# Mutating a minibinder against an anti-sigma factor antagonist

A protein surface that mixes hydrophobic and charged side chains poses a chemical problem: a binder must cover the nonpolar groups without stranding the charges away from water or a partner. The target here, an anti-sigma factor antagonist from Pseudonocardiaceae, presents such a surface, mostly on helices. A 71-residue minibinder meets it with its second and third helices.

Target sequence: MRDTCVIALTTATIRTADRDGAAVVAVTGEIDMTNRGPVLALLTAELDQHPEALVIDLTKTDFFGTTGIRVLLETARHAADLGIDMAVATDQRAVLRPLRITELDESLNIHPTVQLALDAVQPAKEPSTT

Starting binder: MEEFRKQFRERFKEVLKENPDKKGKKLKLEIHLFLLDFLEDFLDPKEDEKYFEEYARVGVKIIKEVLKEAN

Predicted complex (target, then binder):
């Protein structure tokens, strides 16, 4: 994995990387009112670089409330405006429960691991014609 | 709750009218942003957080009802 960037915020660490043209943004800790702005700005900046896809890795996120949901929605709206596929990686019940109650899981392309999320948004190589 | 249901339904119908060109994924995203915005305006996040899930479930139900009627 190349082009990794690490950004330390008050309650979270954000790590960005490139995985075969997809931007992977990992959040360790929590998204809250103190870091919502910077987190959203970073996600927006990654999308503005026009990756082939965006994966938001929440597998190491400890808390997820309405602030986190809004970050996901705003990011998804921006990705949709740019025509960029987006997926979210998480198996955490604390992340999944609020998403399921609001039925956002139908809109966010959620998978239990980063690799599964990448598989869902990356066109692999062309299907074999041979 | 009855006032929530009435106001939510009225505002959601207005949101649909304000976004006539949005369809598919983009429309779903606008609907969910509306849901969060309305819940945050109607509920005090610090005092009513316990009730957030209950009101969210009601809001989702109304969204489905209104969309079904529009078809």

All structures and outcomes below are computed predictions, plausible but untested by experiment. Each variant is compared with its parent, the best design so far. Residues cited with numbers of 66 and above are the target's, and the rest are the binder's.

## Valine in place of Glu53

The variant with valine in place of Glu53 is predicted to bind about as well as the parent. This third-helix position loses its salt bridge to the target's Arg97 but still rests against Ile101. The binder's Arg57 also ceases to lie near Arg97, so reduced repulsion may offset the loss.

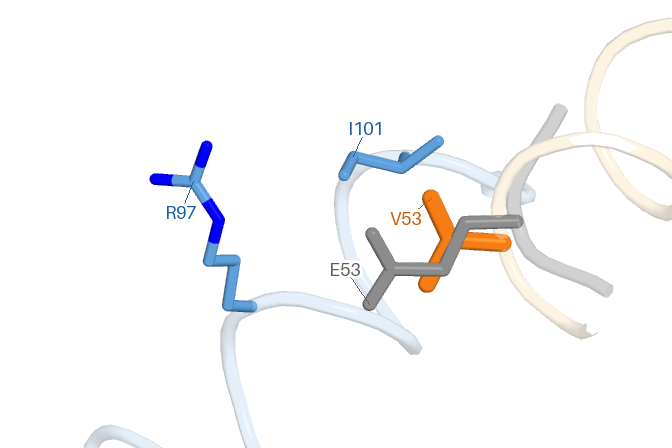
Valine (orange) in place of Glu53 (gray), with the target's Arg97 and Ile101 in blue. Each close-up shows one of several predicted models, with close polar atoms joined by dashes; the text goes by what most predictions agree on, which may be fewer bonds.

## Glycine in place of Leu33

When glycine is modeled in place of Leu33, the complex is essentially unaffected. The second helix gives up most of this residue's contact with the target's Leu73 and Arg77. The binder's Leu29 now reaches Leu73 and may compensate.

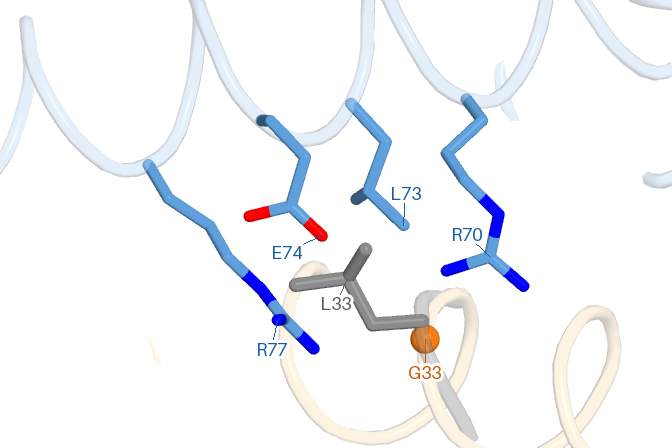
Glycine in place of Leu33, with the target's Arg70, Leu73, Glu74 and Arg77.

## Glutamine in place of Leu33

With glutamine in place of Leu33, the complex is expected to hold much as before. Glutamine keeps the contact with the target's Leu73 and hydrogen bonds to Arg77, against which leucine only packs. Position 33 apparently does not need a hydrophobic side chain.

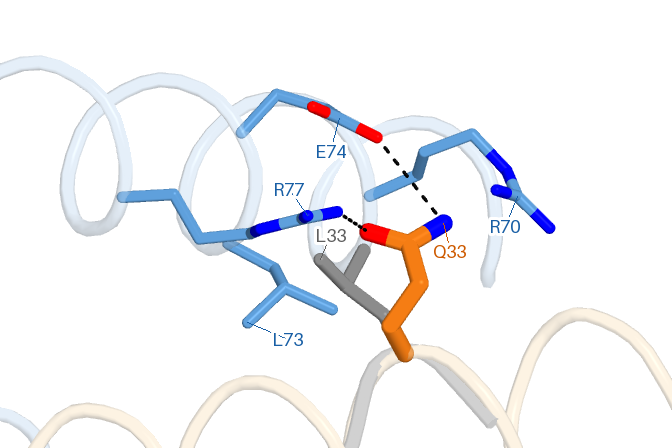
Glutamine in place of Leu33, with the target's Leu73 and Arg77.

## Arginine in place of Lys26

Set against the parent, the variant with arginine in place of Lys26 is a roughly equivalent binder in the model. This second-helix residue exchanges contact with the target's Ala80 for a salt bridge to Asp81. It also lies against the positive Arg77, so attraction and repulsion may cancel.

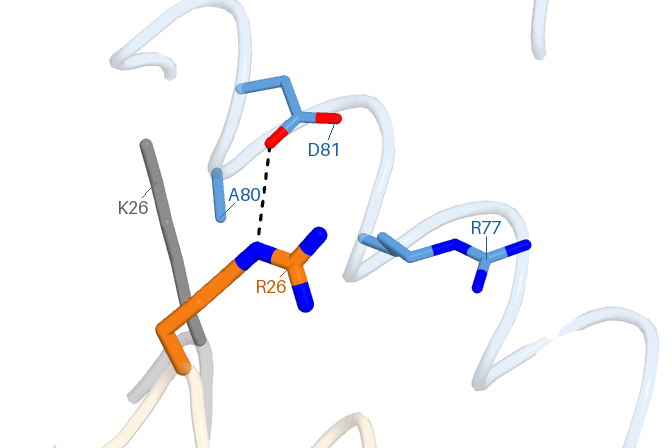
Arginine in place of Lys26, with the target's Arg77, Ala80 and Asp81.

## Isoleucine in place of Arg57

Modeling isoleucine in place of Arg57 leaves the complex about as stable. The mutation removes a third-helix positive charge from beside the target's Arg97, but sacrifices most of the packing against Ile101, perhaps an even trade. The starting design remains the parent.

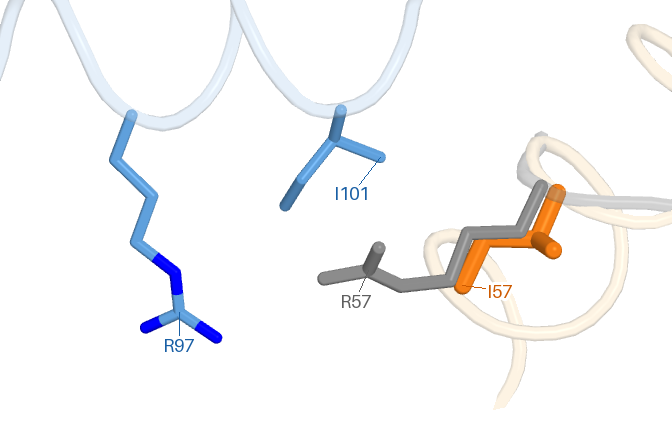
Isoleucine in place of Arg57, with the target's Arg97 and Ile101.

## Leucine in place of Lys25 and isoleucine in place of Leu36

Owing to leucine in place of Lys25 and isoleucine in place of Leu36, the predicted complex strengthens. Both sit on the second helix. Lys25 only grazes the target's Ala80, whereas Leu25 settles against Ser107. Leu36 contacts Ile69, Arg70 and Leu73, while Ile36 keeps only Ile69, and the binder's Glu40 gains a hydrogen bond to Thr66. The helix may seat better, although neither mutation can be credited alone. Both are carried forward.

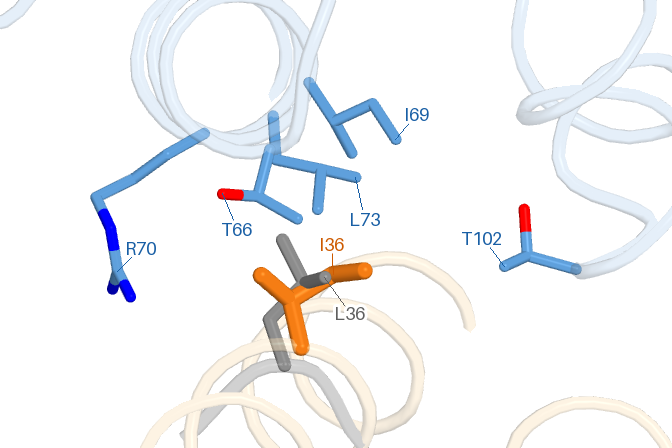
Isoleucine in place of Leu36, with the target's Thr66, Ile69, Arg70 and Leu73.

## Tyrosine in place of Leu29 and lysine in place of Glu40

The variant with tyrosine in place of Leu29 and lysine in place of Glu40 is predicted to roughly match its parent. On the second helix, tyrosine retains contact with the target's Ala76 and Arg77, reaches Ala80 and hydrogen bonds to the Ser107 backbone. Lysine still touches Thr66 but forfeits glutamate's hydrogen bond there and its salt bridge to Arg70. Gains and losses may balance.

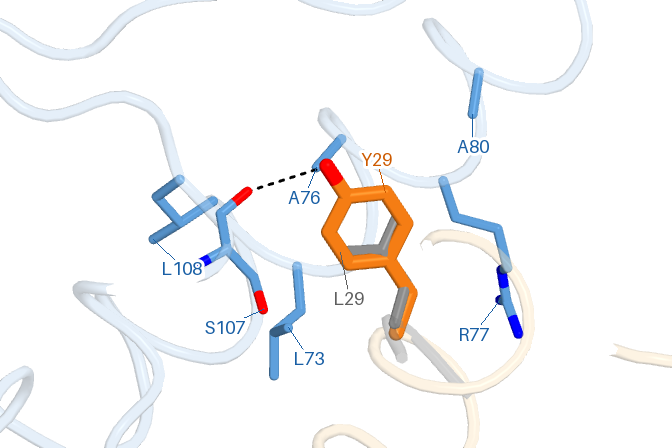
Tyrosine in place of Leu29, with the target's Ala76, Arg77, Ala80 and Ser107.

## Threonine in place of Asp37 and asparagine in place of Glu53

When threonine is modeled in place of Asp37 and asparagine in place of Glu53, stability hardly changes. The second helix loses a salt bridge to the target's Arg70 and the third loses one to Arg97, although Asn53 still meets Ile101. Salt bridges often contribute little because their charges must shed water to pair, which may apply here.

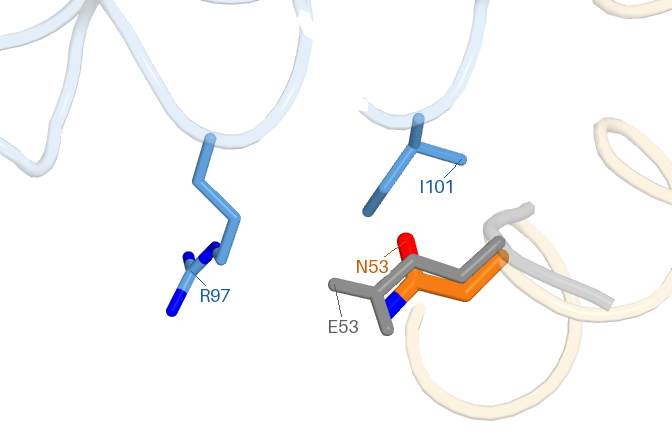
Asparagine in place of Glu53, with the target's Arg97 and Ile101.

## Glycine in place of His32

With glycine in place of His32, the modeled complex strengthens. Histidine, on the second helix, lies against the target's Leu73 and Leu104 and hydrogen bonds to the Thr102 backbone, whereas glycine scarcely reaches the leucines. These lost contacts do not explain the gain, though a bulky, polar ring may be costly to fit against this hydrophobic patch. The variant becomes the parent.

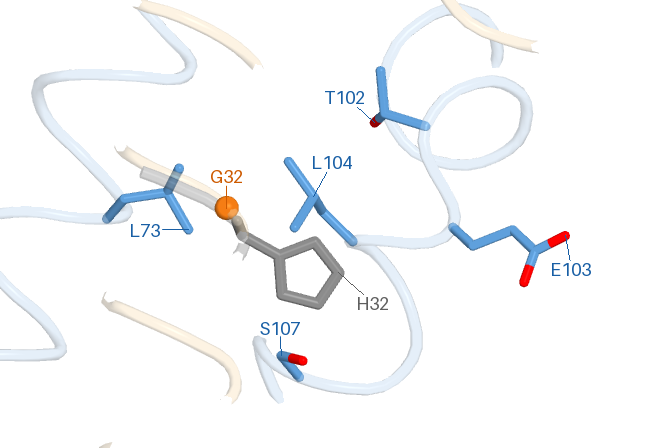
Glycine in place of His32, with the target's Leu73, Thr102 and Leu104.

## Glycine in place of Glu47

The variant with glycine in place of Glu47 is computed to bind much like the parent. Neither residue makes lasting contact with the target from this third-helix position, which probably explains the indifference.

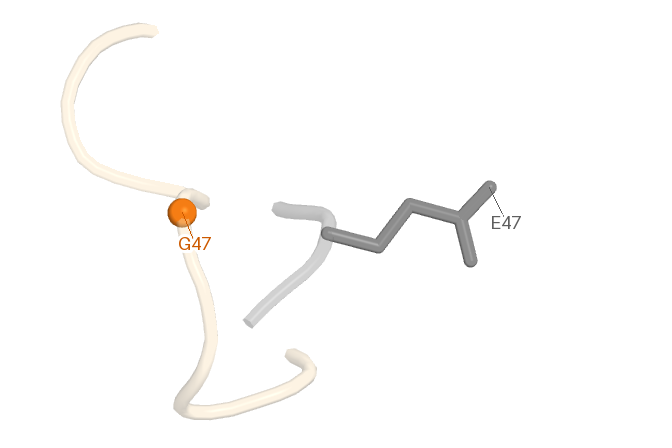
Glycine in place of Glu47, with the old binder overlaid on the new pose and no target residue near enough to draw.

## Glutamine in place of Leu29 and tyrosine in place of Asp37

When glutamine is modeled in place of Leu29 and tyrosine in place of Asp37, the complex is destabilized. Glutamine only brushes the target's Ala76 and Arg77, which leucine covers. Tyrosine trades the Arg70 salt bridge for packing against Arg70 and Glu74 and a hydrogen bond to the latter. The binder's Glu40 also loses its hydrogen bond to Thr66. Any of these losses could contribute, and the parent is kept.

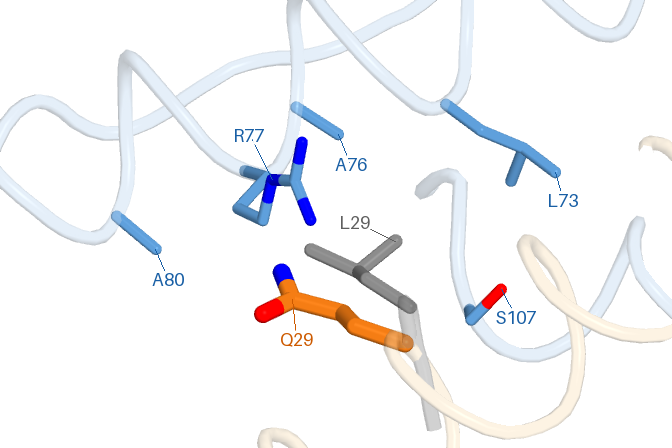
Glutamine in place of Leu29, with the target's Ala76, Arg77 and Ala80.

## Leucine in place of Asp48

Owing to leucine in place of Asp48, the complex is predicted to strengthen. Aspartate has no persistent partner on the target, but leucine reaches from the third helix to Thr66. The binder's Ile36 adds contacts with Thr66 and Arg70, and its Phe52 with Pro98. Replacing a charge with a hydrocarbon probably extends the nonpolar interface. The mutation is carried forward.

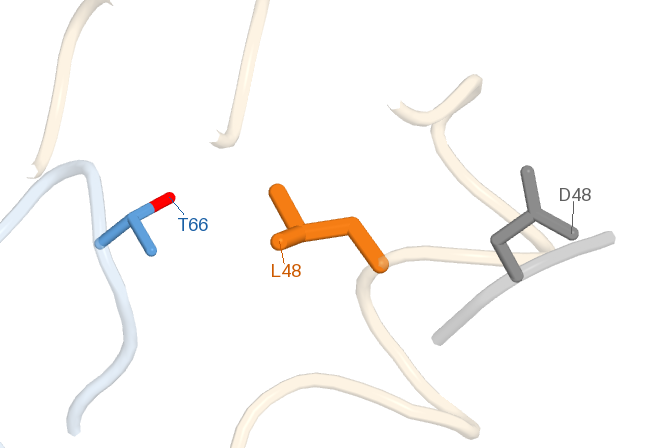
Leucine in place of Asp48, with the target's Thr66 and the old binder overlaid on the new pose.

## Tryptophan in place of Ile36

Set against the parent, the variant with tryptophan in place of Ile36 is a weaker predicted binder. Isoleucine fits against the target's Thr66, Ile69 and Arg70. Tryptophan leaves Arg70, spreads to Leu73, Pro98, Thr102 and Leu104, and hydrogen bonds to the Thr66 backbone. However, the binder's Lys26 loses a salt bridge to Asp81, and its Leu29 and Glu40 lose packing. The large ring may displace the rest of the helix, and Ile36 stays.

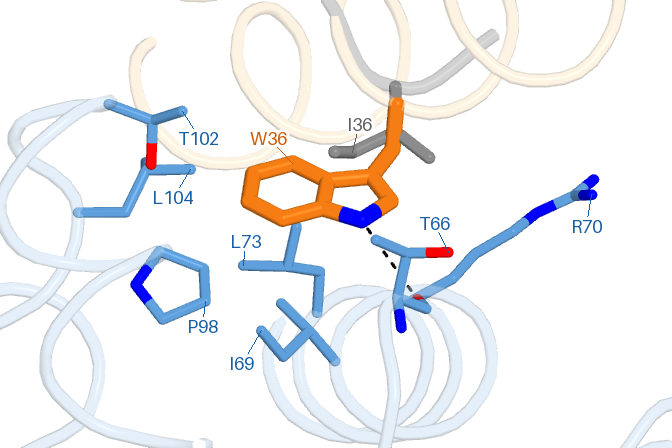
Tryptophan in place of Ile36, with the target's Thr66, Ile69, Leu73, Pro98, Thr102 and Leu104.

## Tyrosine in place of Gly32 and asparagine in place of Val60

Modeling tyrosine in place of Gly32 and asparagine in place of Val60 greatly destabilizes the complex. Tyrosine puts a ring back against the target's Leu73 and Leu104. On the third helix, asparagine exchanges valine's packing against Thr102 and Glu103 for a hydrogen bond to the Ile101 backbone, and the binder's Leu25 leaves Ser107. Crowding and lost nonpolar contact are both plausible causes, which this variant cannot separate. Neither mutation is kept.

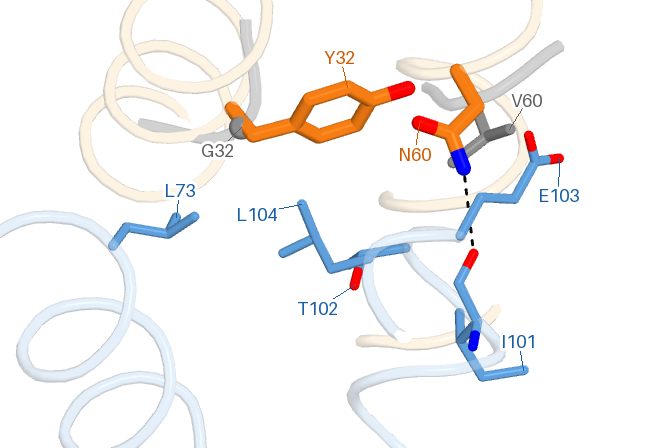
Tyrosine in place of Gly32 and asparagine in place of Val60, with the target's Leu73 and Ile101 through Leu104.

## Glutamine in place of Glu30 and glycine in place of Ala56

With glutamine in place of Glu30 and glycine in place of Ala56, the predicted complex weakens. The second helix loses its salt bridge to the target's Arg77. Alanine lightly touches Ile101 and Thr102, and glycine only Ile101, but glycine may also loosen the third helix. The parent is retained.

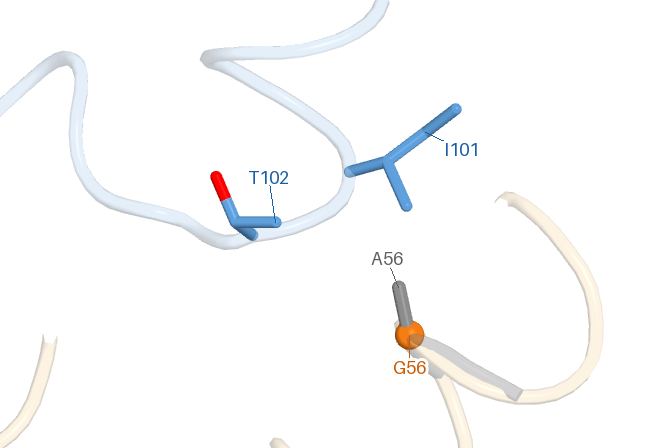
Glycine in place of Ala56, with the target's Ile101 and Thr102.

## Histidine in place of Glu30

The variant with histidine in place of Glu30 is expected to bind about as well as the parent. The salt bridge to the target's Arg77 again disappears, while the binder's Leu33 gains contact with Glu74. Losing that bridge is therefore unlikely to explain the preceding result by itself.

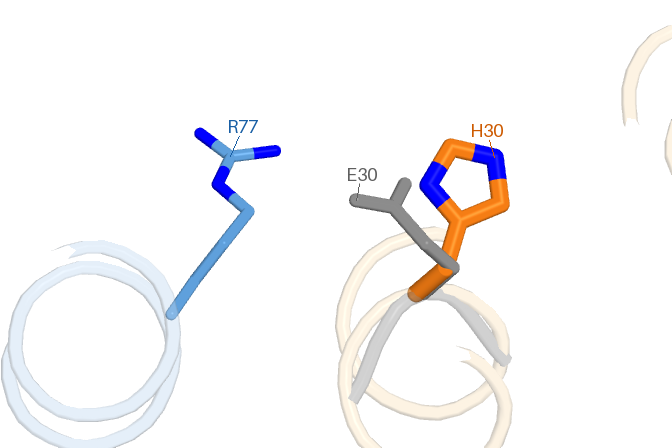
Histidine in place of Glu30, with the target's Arg77.

## Tyrosine in place of both Asp37 and Glu53

When tyrosine is modeled in place of both Asp37 and Glu53, the complex is largely unaffected. Salt bridges to the target's Arg70 and Arg97 give way to packing against the same arginines. Tyr37 also hydrogen bonds to Glu74, and Tyr53 covers Pro98 and Ile101. Tolerance of Tyr37 here hints that Gln29 is the liability in the earlier pairing, although no variant isolates it.

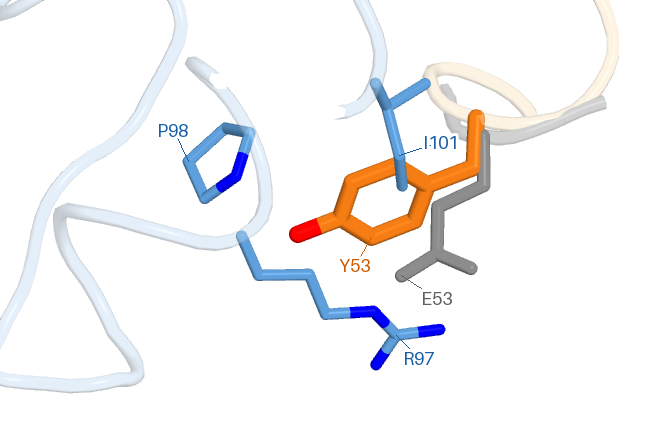
Tyrosine in place of Glu53, with the target's Arg97, Pro98 and Ile101.

## What the target wants from a binder

The best design carries Leu25, Gly32, Ile36 and Leu48, and is predicted to bind far better than the starting design.

Final binder: MEEFRKQFRERFKEVLKENPDKKGLKLKLEIGLFLIDFLEDFLDPKELEKYFEEYARVGVKIIKEVLKEAN

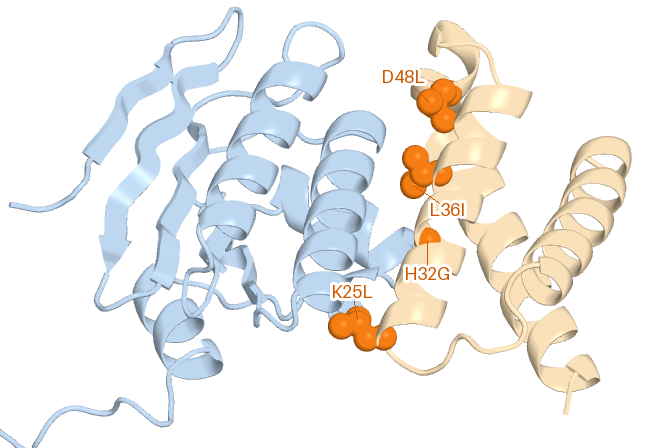
The final complex, with the target pale blue, the binder pale orange and the side chains that differ from the start as orange spheres.

The predictions favor moderately sized hydrophobic side chains on both binder helices. Ile36, Leu48 and Phe52 gather around the target's Thr66, while Leu25 meets Ser107, Leu29 covers Ala76 and Arg77, and Val60 rests on Thr102 and Glu103. The evidence for positions 25, 29 and 60 comes only from paired mutations, and Phe52 is never varied. At position 32, opposite the target's Leu73 and Leu104, glycine is favored over histidine.

Acidic residues at binder positions 30, 37, 40 and 53 complement the target's arginines, yet each is replaced in some variant without predicted cost. The predictions disfavor tryptophan at 36 and a ring at 32, and, less certainly, polar amides at 29 and 60 and glycine at 56. Overall, they favor a close nonpolar fit over bulk that merely adds contacts.